# Mutating a minibinder against an oyster NTR domain protein

A phenylalanine sits on a loop of our target, an NTR domain-containing protein from oysters (Ostreidae), beside strands bearing isoleucine, leucine and threonine. Facing this site is a three-helix minibinder of 67 residues. All structures and outcomes here are a model's predictions, plausible but untested by experiment.

Target: MYKFKNILQEKGQESWRRYVFKEKHIKQLDRNAEMKVLVILTVLCLSVGYGNSCTCVGVPTNGCDSDYSILGTVIGVQPLGTPPNDERIYTVLVQRIYKTDRPLSFILQIRAYVEGSLCGLLLTPGRQYVISGYYRNSMMWTNACLYTRLFSQIPLNEKLNLDCYNRPRY

Starting binder: DEEEKERAAQELRNQALDVILRLRAGAPPEEGFAELREIIRQFRAEGNDKMADQLQAYAEKQIAKHQ

Each round mutates the best binder so far, called the reference.

## Round 1: D18A/E46H/Q54E

The binder's Gln54, on helix 3, hydrogen-bonds to the target's Ser105 and the backbone of Phe106 and Ile107. Binder residues Asp18 and Glu46 make no lasting contact. How does D18A/E46H/Q54E compare with the start in affinity?

It is predicted to outperform it by far, and becomes the reference. Glu54 keeps the backbone bonds, loses the Ser105 bond and now lies against Phe106 as well as Ser105. As the only mutated residue touching the target, it is the likeliest contributor, though its effect is not isolated.

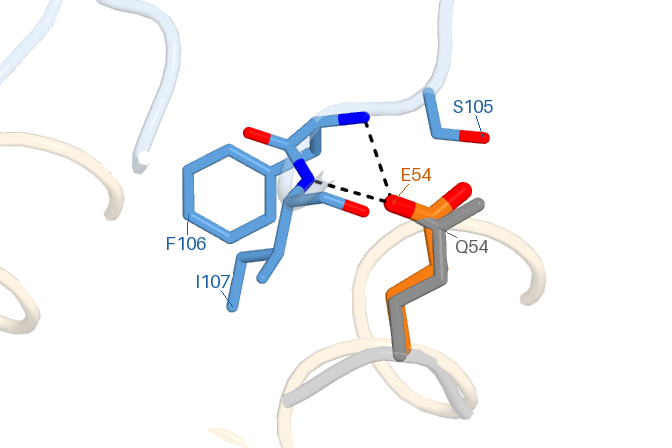
Q54E, with the old side chain gray, the new one orange, and the target's Ser105, Phe106 and Ile107 blue. Only one of the repeated predictions is pictured each time, with dashes for its possible hydrogen bonds; the discussion ignores those that don't recur across predictions.

## Round 2: E60D

Glu60, on binder helix 3, has no stable partner on the target. How does E60D alter the interaction?

The modelled interaction is essentially unaltered, and the reference stays. Aspartate keeps the charge and makes no contact either.

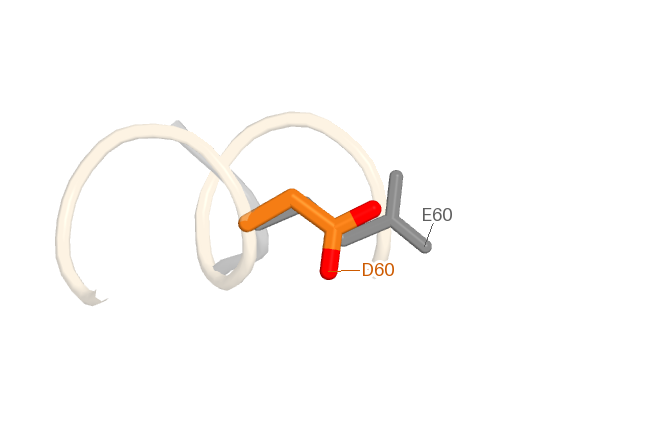
E60D, with no target residue near enough to draw.

## Round 3: L17A

Leu17, on binder helix 1, rests on the target's strand residues Thr73, Leu93 and Gln95. Would L17A make the binder better?

Probably not; it looks far worse. Alanine hardly reaches those residues, and the binder's Tyr58 loses its backbone bond to target Ile75. New hydrogen bonds from binder Arg13 and Asn14 to Gln95 apparently cannot replace leucine's nonpolar bulk.

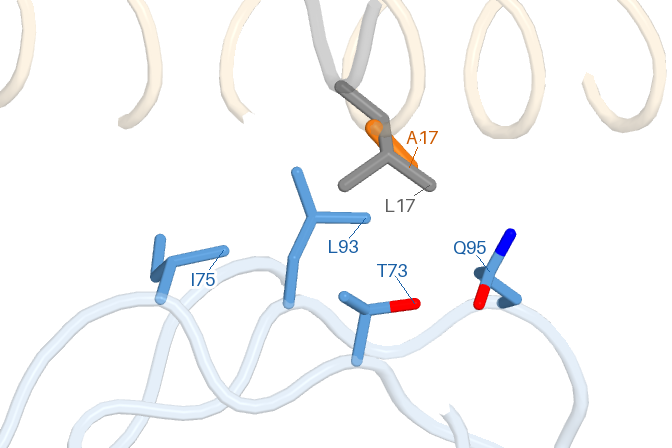
L17A beside the target's Thr73, Ile75, Leu93 and Gln95.

## Round 4: R24Y/F43A/L55F

The binder's Arg24 touches target Ile75 and bonds to its backbone. Its Phe43 leans on target Phe106, while its Leu55 grazes Phe106 and Ile107. Would R24Y/F43A/L55F tighten or loosen the grip?

Loosen it, the model predicts. Tyr24 adds contacts with target Gly76 and Pro125, Phe55 meets Leu93 and Ile107, and binder Lys50 reaches the target loop. But Ala43 leaves Phe106, and binder Leu17 leaves Gln95. Losing the ring at 43 may outweigh the gains, though the mutations cannot be separated.

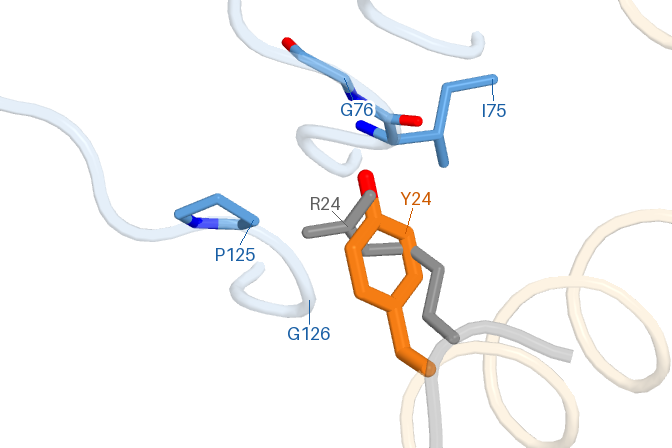
R24Y with the target's Ile75, Gly76, Pro125 and Gly126.

## Round 5: M51N

Met51, on binder helix 3, lies against target Phe106. How does M51N compare with the reference?

It comes out ahead in predicted affinity and is carried forward. Asn51 still touches Phe106, now joined by binder Leu55. The binder's Lys50 bonds to the backbone of target Leu104, and its Glu54 trades the Ile107 bond for one to Ser105, while its Leu21 slips off Gly126. A short, polar side chain may let helix 3 settle better against the loop.

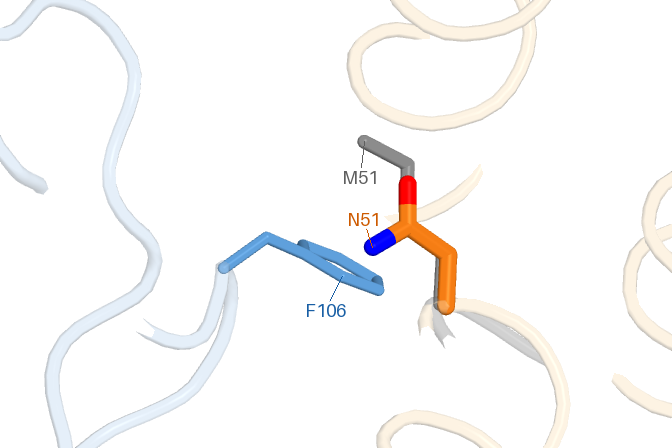
M51N next to the target's Phe106.

## Round 6: A8I/Q42K/N48H

The binder's Ala8 (helix 1), Gln42 (helix 2) and Asn48 (a loop) lie outside the interface. What does A8I/Q42K/N48H do to the interaction?

The prediction barely moves, so the reference stands. None of the new side chains engages the target. Binder Lys50 loses its bond to target Leu104, suggesting that this bond alone matters little.

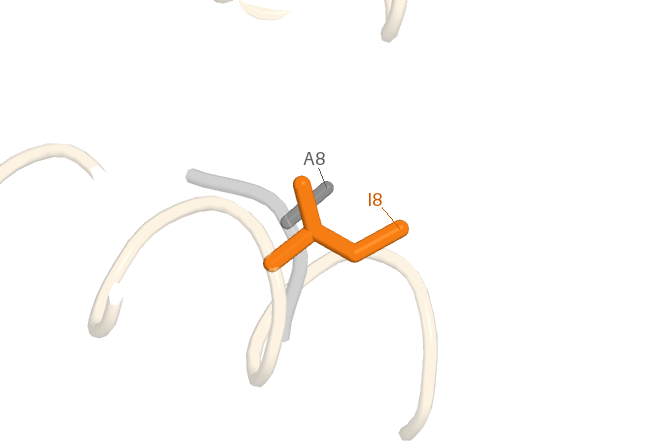
A8I, with no target residue close enough to show.

## Round 7: Y58I

Tyr58, on binder helix 3, spans the target's Ile75, Thr91 and Ile107. Would Y58I improve the binder?

Probably not; it looks much worse. The model cannot place this variant reliably. Isoleucine is hydrophobic, but presumably lacks the reach and flat face needed to cover these strand residues.

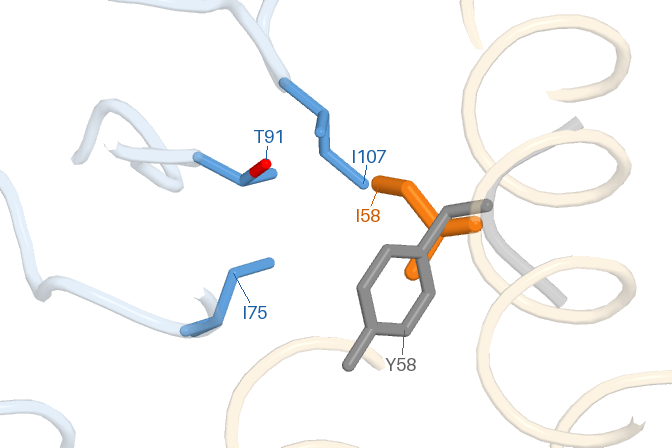
Y58I laid onto the earlier design's pose, with the target's Ile75, Thr91 and Ile107.

## Round 8: N51L

The binder's Asn51 sits against target Phe106. Would N51L firm up or slacken the hold?

Slacken it considerably, by prediction. Leucine still touches Phe106, but binder Lys50 and Glu54 lose their bonds to target Leu104 and Ser105. Since leucine is close to asparagine in size, the polar amide may be what suits this spot.

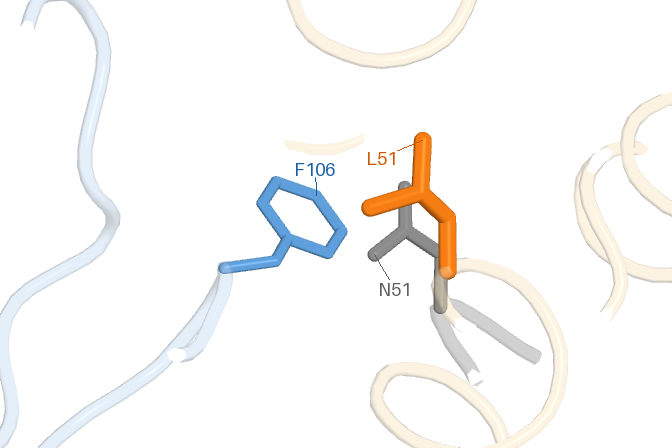
N51L beside the target's Phe106.

## Round 9: Q10T/K50H/N51M

The binder's Gln10 brushes target Gln95, its Lys50 bonds to the Leu104 backbone, and its Asn51 touches Phe106. How does Q10T/K50H/N51M measure up to the reference?

Its predicted affinity falls far short. Thr10 makes no lasting contact, and His50 only grazes target Ser105. Met51 keeps Phe106, but binder Leu55 loses it. Reversing round 5 plausibly explains part of the drop, and the other mutations may add to it.

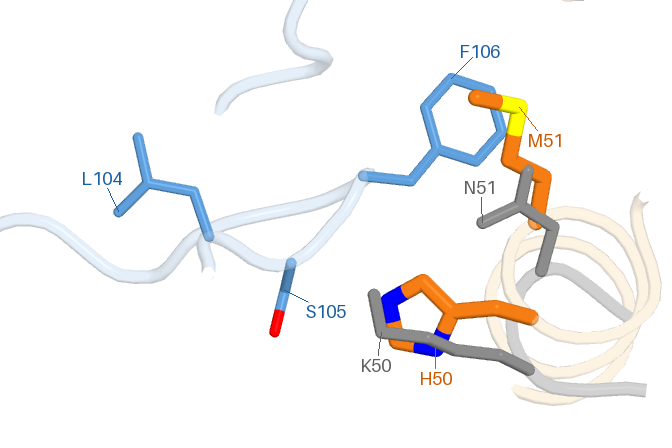
K50H and N51M with the target's Leu104, Ser105 and Phe106.

## Round 10: L17E/K50I/K61R

The binder's Leu17 covers target Thr73, Leu93 and Gln95, its Lys50 bonds to Leu104, and its Lys61 skims Gln109. How does L17E/K50I/K61R change the interaction?

The computed interaction is greatly diminished. Glu17 keeps Leu93 and hydrogen-bonds to Gln95, but gives up Thr73. Ile50 loses contact, and Arg61 only brushes target Thr91 and Ile107. A charge against nonpolar Leu93 is a likely cost, though not one tested alone.

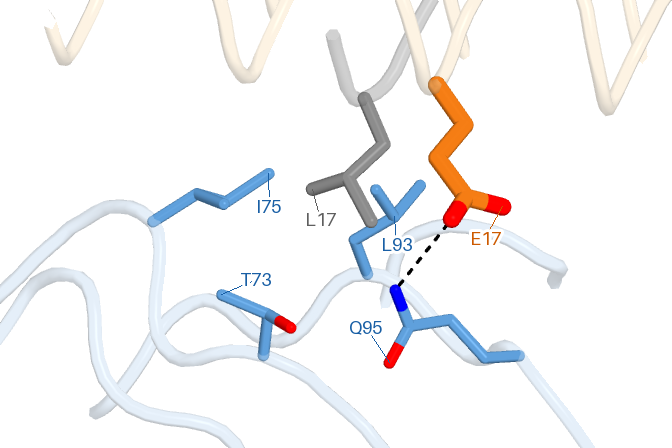
L17E among the target's Thr73, Ile75, Leu93 and Gln95.

## Round 11: N51T

Threonine, also small and polar, replaces the binder's Asn51 beside target Phe106. Would N51T make a better binder?

Probably not; it looks far worse. Thr51 touches Phe106, but binder Phe43 no longer does, and the bond from binder Lys50 to target Leu104 disappears. Polarity alone seems insufficient, so asparagine's shape probably matters too.

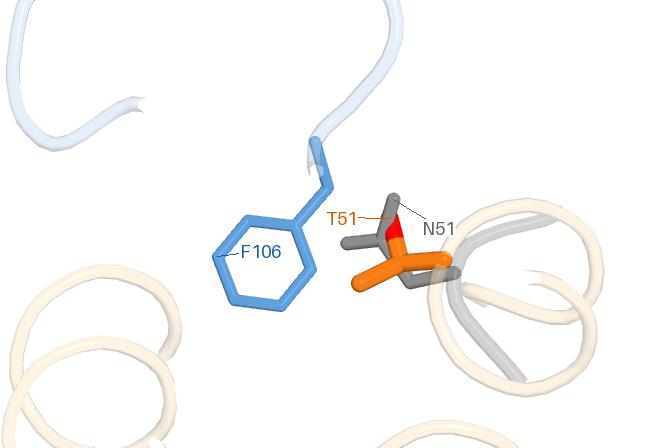
N51T alongside the target's Phe106.

## Round 12: L21I/R24A/F43S

The binder's Leu21 lightly touches target Thr73 and Gly126, its Arg24 rests on Ile75 and Pro125, and its Phe43 meets Phe106. Would L21I/R24A/F43S tighten or loosen the grip?

It is expected to loosen it sharply, and no trustworthy pose emerges. Trimming Arg24 and Phe43 would remove packing on both sides of the site, but the blame cannot be apportioned.

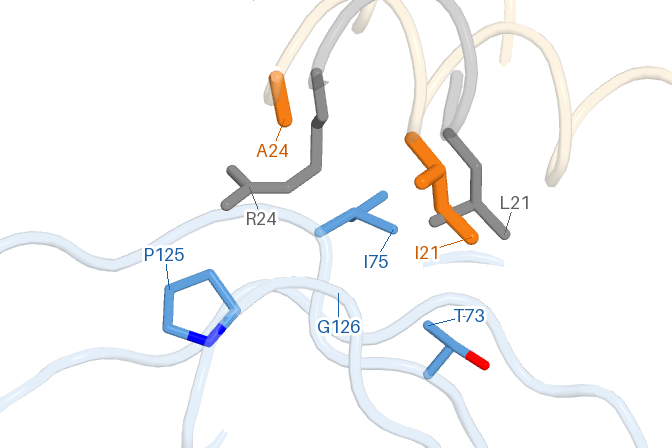
R24A and L21I with the target's Thr73, Ile75, Pro125 and Gly126.

## Round 13: F43M/N51W/E54F

The binder's Phe43, Asn51 and Glu54 gather around target Phe106, with Glu54 hydrogen-bonding to the loop. How does F43M/N51W/E54F compare in affinity?

It is predicted to fall far below the reference, and its placement is uncertain. The large rings may crowd the loop, and phenylalanine cannot make glutamate's hydrogen bonds.

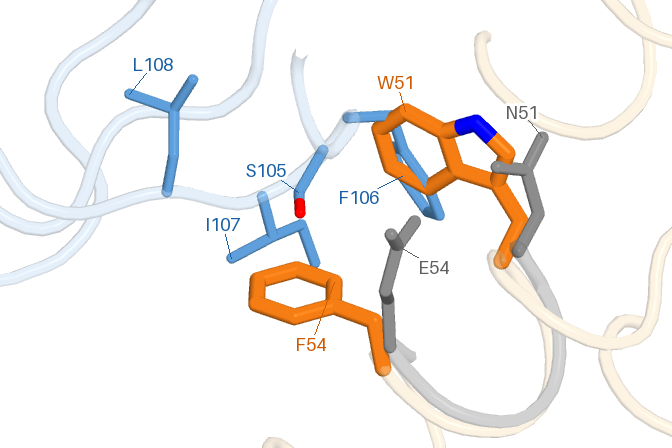
E54F and N51W laid onto the earlier design's pose, with the target's Ser105, Phe106, Ile107 and Leu108.

## Round 14: Q10S

Gln10, on binder helix 1, only just reaches target Gln95. How does Q10S affect the interaction?

It leaves the modelled interaction about the same, and is not kept. Serine gives up a marginal contact that seems to contribute little.

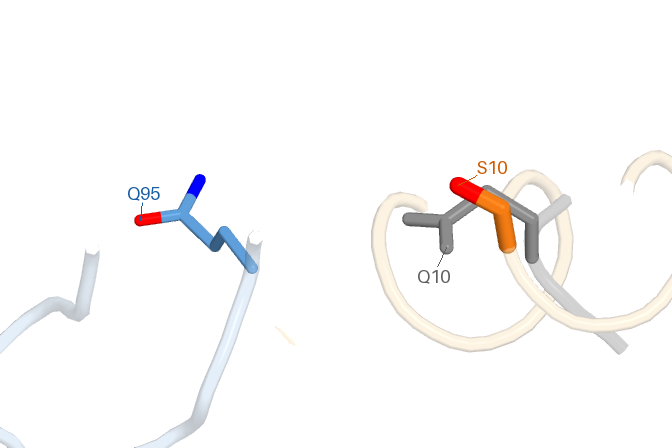
Q10S near the target's Gln95.

## Round 15: K61I

Lys61, on binder helix 3, makes glancing contact with target Gln109. Would K61I help?

Probably not; it looks unchanged, and the reference stays. Ile61 finds no stable partner, as fits a position at the rim.

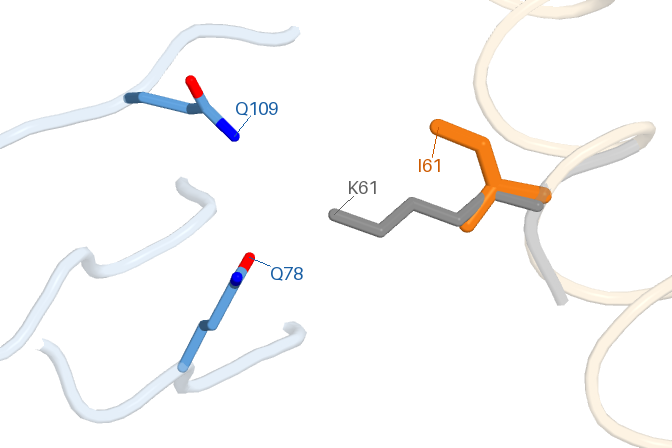
K61I with the target's Gln78 and Gln109.

## Round 16: R13W

Arg13, on binder helix 1, lies against target Phe106. Would R13W strengthen or weaken the hold?

Weaken it greatly, the model suggests. The binder takes a different pose, with Trp13 against the target's Phe151, Ser152, Leu156 and Lys159. A rigid indole may fit poorly where flexible arginine flanks Phe106.

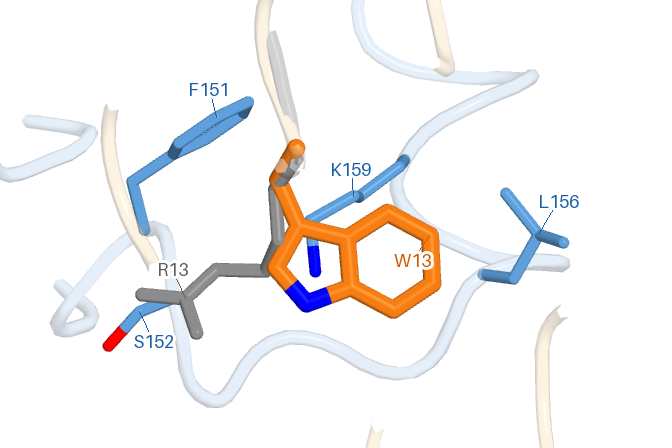
R13W, with the old binder laid onto the new pose, beside the target's Phe151, Ser152, Leu156 and Lys159.

## The final design: D18A/E46H/M51N/Q54E

The best design in the series comes from round 5 and is predicted to bind far better than the start.

Final binder: DEEEKERAAQELRNQALAVILRLRAGAPPEEGFAELREIIRQFRAHGNDKNADELQAYAEKQIAKHQ

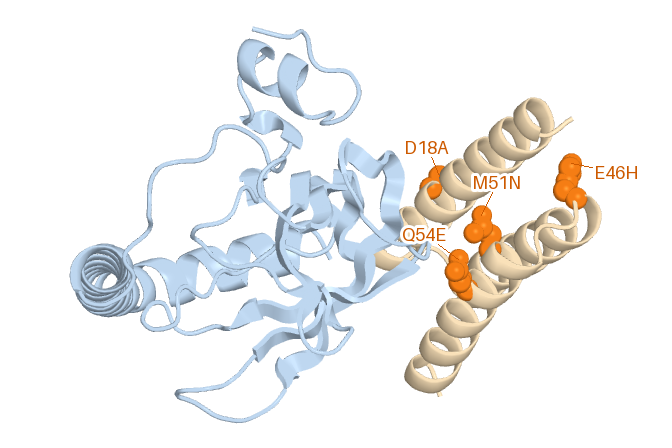
The final complex, with the target pale blue, the binder pale orange and side chains that differ from the start as orange spheres.

## What this target wants

The predictions favor surrounding the target's Phe106 with the binder's Arg13, Phe43, Asn51, Glu54 and Leu55. Asparagine beats methionine, leucine and threonine at 51, although all of them touch the ring. A long, flexible side chain seems to suit 13. An aromatic ring at 43 and a hydrogen-bond acceptor at 54 also look useful, though both were changed only alongside other positions.

Over the target's strands, the model prefers nonpolar bulk at binder position 17 and a broad aromatic at 58, with the binder's Ile20 and Arg24 covering target Ile75.

Mutations at peripheral binder positions such as 10, 60 and 61 make little predicted difference on their own. The predictions argue against shrinking Leu17 or Tyr58, putting tryptophan beside the target's loop and, more tentatively, placing a charge at 17.